# Side-chain substitutions in a minibinder against a DUF952 protein

The binder covered a surface of the DUF952 domain-containing protein from Alphaproteobacteria made up of three parts: the N-terminal loop, the charged start of a helix, and two strand segments joined by a short helical turn.

Target sequence: MIENTPEFVYRLASAEEWRQAQETGALPRRDIDVKDGYFHLSTREQALKTARLHFAGATDLVALEIPLAAIADKVKFELAPKRGEAFPHYHGDLLSSHVRKAIRLEPNGAAFSFGGDQ

Starting binder sequence: NSEREYIRRFLEAMLERVEEGASPERIWNIGAALEQLAEEVPEYARELRSLLRQIQEAYRRYRHNPSILRFFLREIINYYIFLFQ

All structures and effects came from computational prediction, and none was confirmed by experiment. The 85-residue helical minibinder met the target mainly through its first two helices, and each candidate was made from the running best. Below, target residues are labelled as such; all others belong to the binder.

## Helices 1 and 2 against the target's turn and charged helix

Binding was evaluated for M14N with I27F and G31Y, which were predicted to hurt it severely. M14, on helix 1, had rested against target G84. On helix 2, G31 had grazed target M1, and I27 had no persistent target contact. The candidate could not be placed reliably on the target. Asparagine may have weakened nonpolar packing, or the new rings may have crowded helix 2.

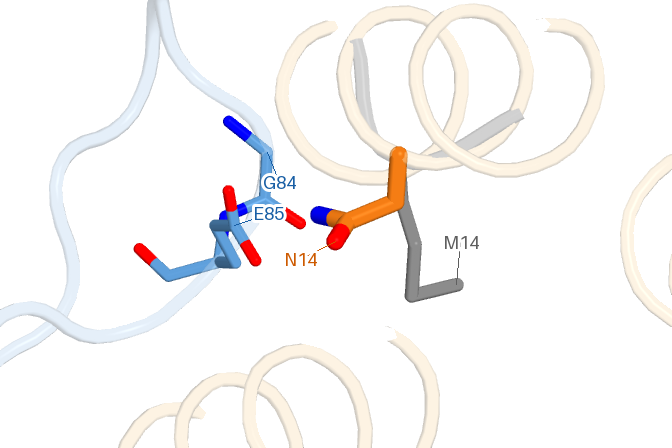
M14N near target G84 and E85, overlaid on the earlier pose, with the old side chain gray, the new one orange and target residues blue. Throughout, dashed lines are the polar contacts of just the one model drawn; the text counts only contacts that most of the models share.

With F10H and Q36D applied, predicted binding was greatly reduced. F10, on helix 1, had covered target L79, P81 and G84, while Q36, on helix 2, had lain against target E78 and L79 and hydrogen-bonded to the latter's backbone. No dependable binding mode emerged. Histidine probably suited the nonpolar patch poorly, and aspartate would bring a shorter, negative side chain near target E78.

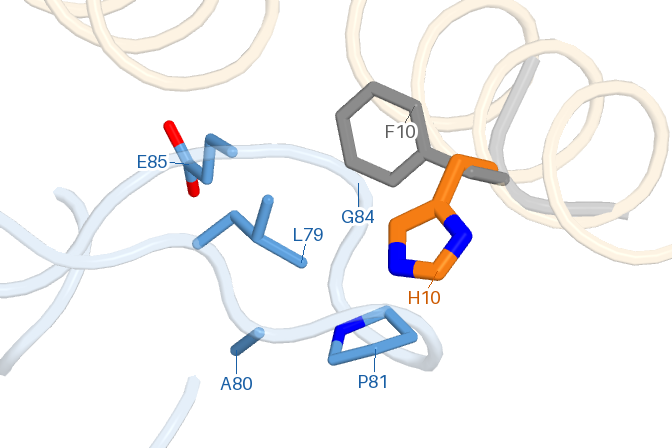
F10H overlaid on the earlier pose, beside target L79, P81 and G84.

The E25Q, L52E variant was predicted to engage the target far less strongly than the running best did. E25, early in helix 2, had hydrogen-bonded to target T43 and the backbone of target R44 and E45, whereas Q25 only brushed target P6 and E45. On helix 3, E52 lost leucine's marginal contact with target M1. The salt bridge from R17 to target E85 also disappeared. A carboxylate suits the exposed backbone amides at the start of a helix, which may have outweighed repulsion from target E45.

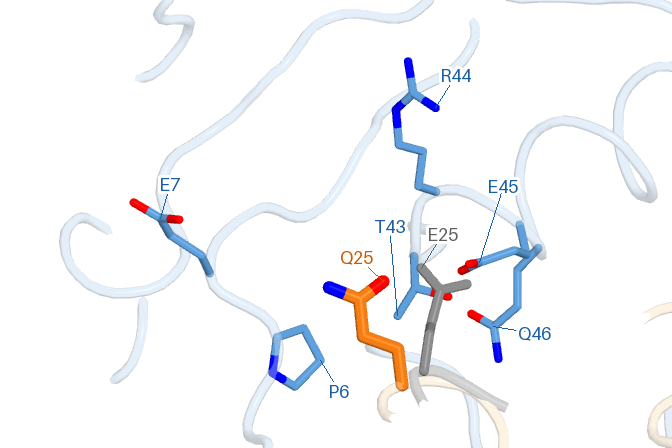
E25Q beside target P6, T43, R44 and E45.

The combination of R17D, E25D and Y59R strongly destabilized the modelled complex, leaving the binder's placement uncertain. R17, on helix 1, had formed a salt bridge with target E85, which aspartate would be expected to repel. D25 kept its charge but may have been too short to reach the target backbone. Y59, on helix 3, had made no lasting target contact.

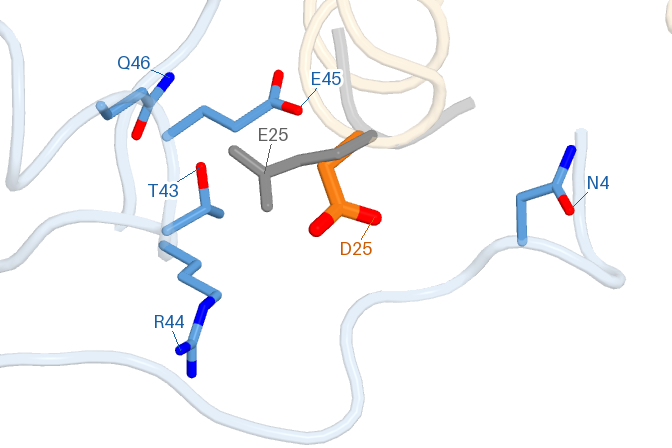
E25D superimposed on the earlier pose, near target T43, R44 and E45.

Against the running best, F10H with E25D was predicted to be much weaker. Neither the packing of F10 around target P81 nor the hydrogen bonds of E25 had a counterpart to inspect, because no reliable complex formed. Both substitutions had now fared badly with different partners, although neither had been isolated.

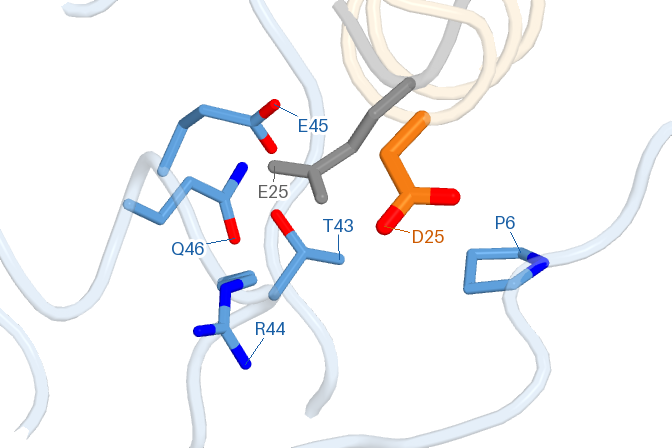
E25D with target P6, T43, R44, E45 and Q46.

Binding was evaluated for Y6F, E20D and I27W, which together sharply lowered predicted affinity. On helix 1, Y6 had leaned on target P81, and E20 had formed salt bridges with target K49 and R52. The new contacts could not be established. Aspartate may have fallen short of those basic residues, and tryptophan at position 27, like phenylalanine earlier, may have disturbed the binder's own packing.

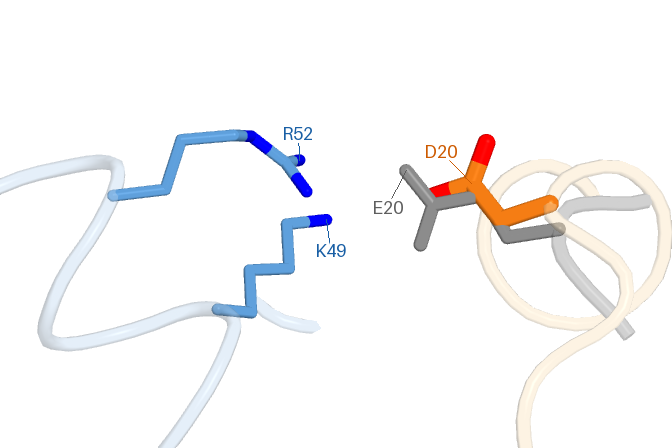
E20D laid onto the earlier pose, facing target K49 and R52.

## The target's N-terminal loop and the flanks of its turn

With W28F and E35M applied, predicted binding was enhanced, and both helix 2 substitutions were carried forward. F28 retained tryptophan's contacts with target N4, T5, P6 and F77 but met target I2 in place of M1. M35 also reached target I2, where E35 had lacked a steady partner. Meanwhile, R17 exchanged its salt bridge with target E85 for a hydrogen bond to the backbone of target R83. The smaller ring and flexible methionine plausibly formed a shared nonpolar seat for target I2.

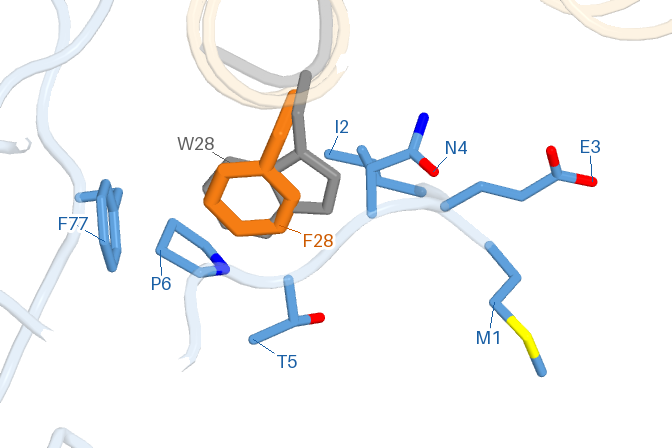
W28F among target M1, I2, N4, T5, P6 and F77.

The G31S, L51A variant engaged the target less strongly in the prediction than the new running best did. S31 pressed against target I2, which glycine had only grazed, but Q56 lost a hydrogen bond to the backbone of target M1. Position 51, on helix 3, stayed out of the interface. A hydroxyl beside isoleucine may have been unfavorable, or alanine may have loosened the binder's fold.

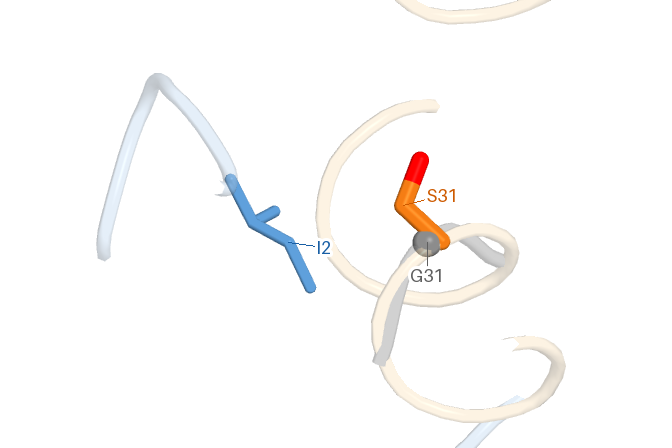
G31S next to target I2.

Together, A13E and L37I greatly destabilized the predicted complex. A13, on helix 1, had lightly touched the target turn from P81 to G84, and L37, on helix 2, had contacted target L79. The candidate had no well-defined position. Glutamate may have lacked room beside the turn, or the branching of isoleucine may have altered the local packing.

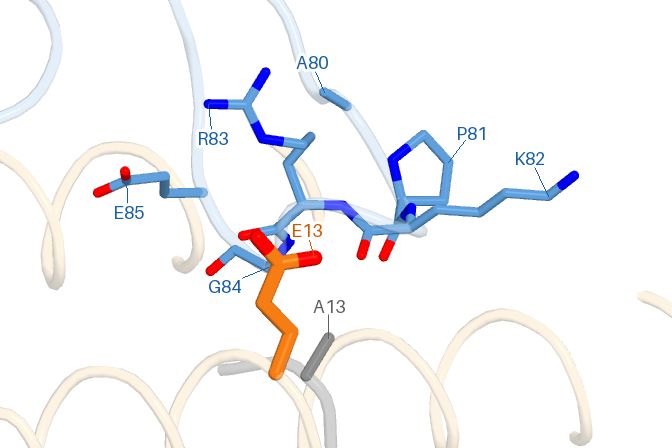
A13E overlaid on the earlier pose, along target P81, K82, R83 and G84.

Compared with the running best, F10L with F28Y was far weaker in computed binding and gave no trustworthy arrangement. Leucine removed the broad ring that had covered target L79, P81 and G84. Tyrosine added a hydroxyl to the ring lodged among target I2, P6 and F77. Either reduced packing or a buried polar group could have been responsible.

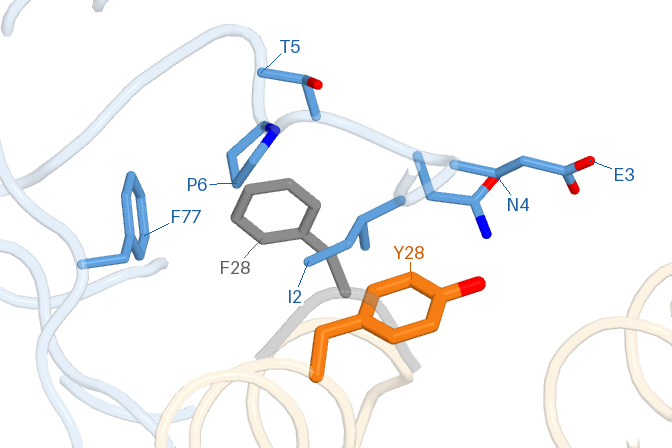
F28Y superimposed on the earlier pose, among target I2, N4, P6 and F77.

Binding was evaluated for A13Q with M35I, which were predicted to impair it heavily. The binder again lacked a reliable placement. Since neutral glutamine fared as poorly as glutamate, bulk beside the target turn was a possible common cause. However, the shorter, branched I35 might also have lost methionine's reach to target I2.

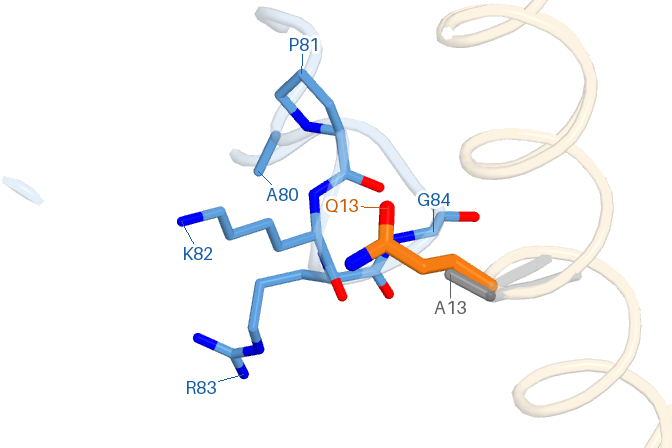
A13Q laid onto the earlier pose, near target P81, K82, R83 and G84.

## Helix 2 and the loop leading into it

With G21S, P24G and A32V applied, modelled binding improved, and this candidate became the running best. In the loop, S21 gained a hydrogen bond to target E45. V32 settled against target I2, F77 and A86, which alanine had scarcely reached, while G24 gave up most of proline's contact with target N4. Elsewhere, Q36 added a hydrogen bond to the backbone of target F77, and L52 met target I2. Valine appeared to fill a small nonpolar hollow, although the gain could not be assigned to any one substitution.

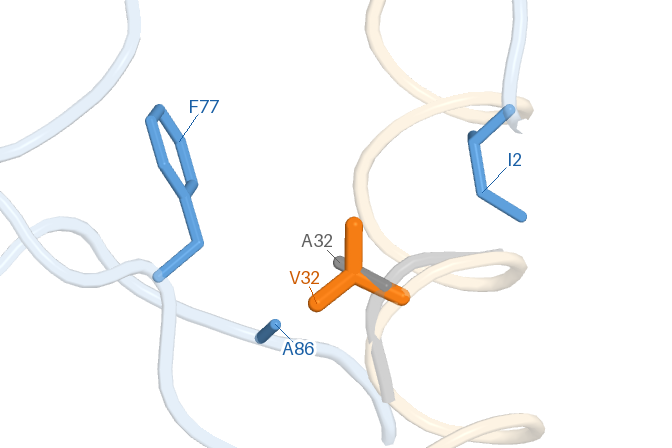
A32V against target I2, F77 and A86.

The E25Y, F28V variant was predicted to hold the target much less firmly than the running best did. Y25 lay against target N4, T5, P6 and T43 without glutamate's hydrogen bonds, and V28 retained only target N4. S21 and S23 lost their hydrogen bonds to target E45, and E20 its salt bridge to target K49. New contacts between N29 and target A86 apparently could not compensate for the loss of this polar network and the ring at position 28.

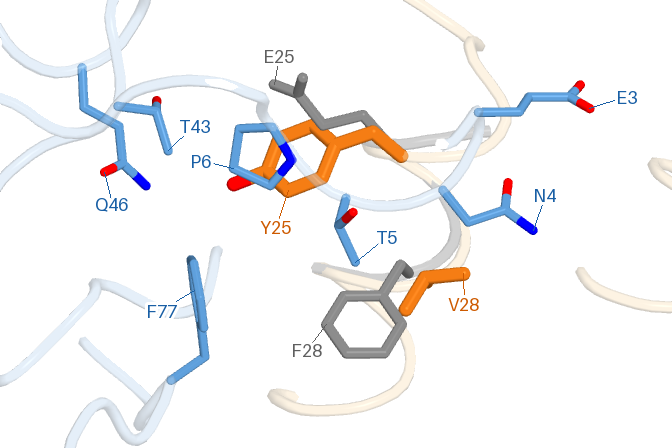
E25Y and F28V near target N4, P6, T43 and F77, with the old binder laid onto the new pose.

The set S21A, I30V and A33L severely destabilized the computed complex, and no credible binding geometry remained. A21 lacked the hydroxyl that had bonded to target E45, while I30 had only skimmed target G84 and E85. A33 had sat directly against target E85 and A86, so leucine there may have pushed helix 2 away from the strand.

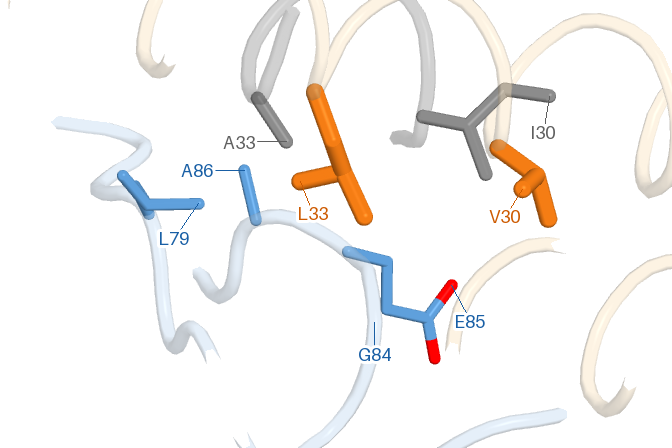
A33L and I30V overlaid on the earlier pose, beside target L79, G84, E85 and A86.

Relative to the running best, F28L with V32I and L37I was predicted to be weaker. L28 made only glancing contact with target N4, T5 and P6. I32 kept target F77 and A86, and I37 kept target L79, but positions 28, 32 and 35 all lost target I2. This suggested that enclosing that residue required particular side-chain shapes as well as hydrophobicity.

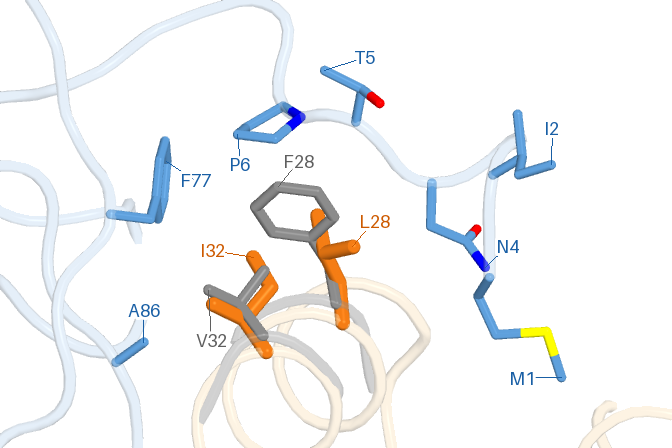
F28L and V32I among target I2, N4, P6, F77 and A86.

Binding was evaluated for E5R, N29A and L48I, which neither clearly helped nor hurt in the prediction and were not retained. Position 5 on helix 1 and position 48 on helix 3 had no steady target partner before or after. A29 lost asparagine's hydrogen bond to target T43 but kept its contact with target E85 and its backbone hydrogen bond to target A86. That bond needs no particular side chain, which may explain the tolerance.

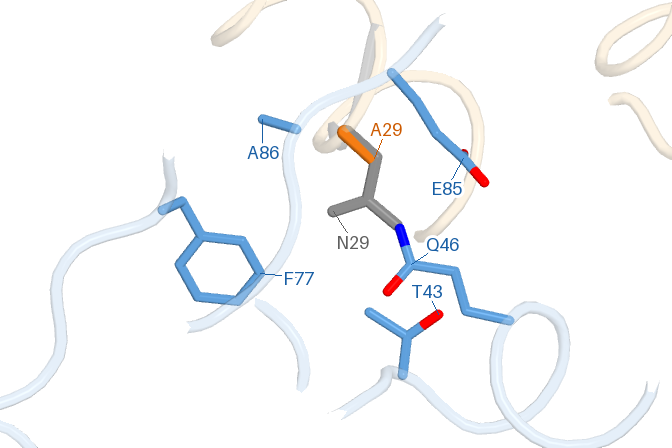
N29A near target T43, E85 and A86.

## The interface as a whole

The best design overall carried G21S, P24G, W28F, A32V and E35M. It was predicted to bind far better than the starting design, with a confidently modelled interface.

Final binder sequence: NSEREYIRRFLEAMLERVEESASGERIFNIGVALMQLAEEVPEYARELRSLLRQIQEAYRRYRHNPSILRFFLREIINYYIFLFQ

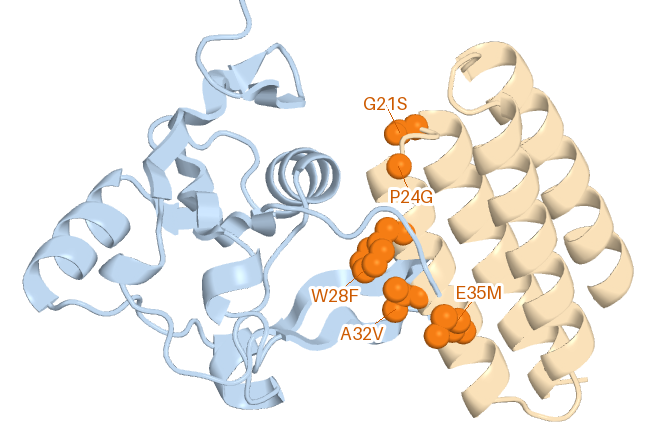
The final complex, with the target pale blue, the binder pale orange and side chains that differ from the start shown as orange spheres.

The predictions favored a closely fitted nonpolar surface around target I2 and F77, with phenylalanine at position 28, valine at 32 and methionine at 35, supported by L52. At target T43 to E45, they favored glutamate at 25 with the hydroxyls of S21 and S23 nearby, while E20 and R26 paired with target K49 and E45, respectively. Around target L79, P81 and G84, the favored designs kept the ring of F10 and the nonpolar M14 and L37, with R17 and Q36 long enough to hydrogen-bond to the target backbone.

The predictions disfavored candidates that shortened or neutralized E25, replaced F10, put an aliphatic residue or tyrosine at 28, placed a ring at 27, or enlarged the small residues at 13, 31 and 33. Because every candidate combined substitutions, these preferences for individual positions remained inferences.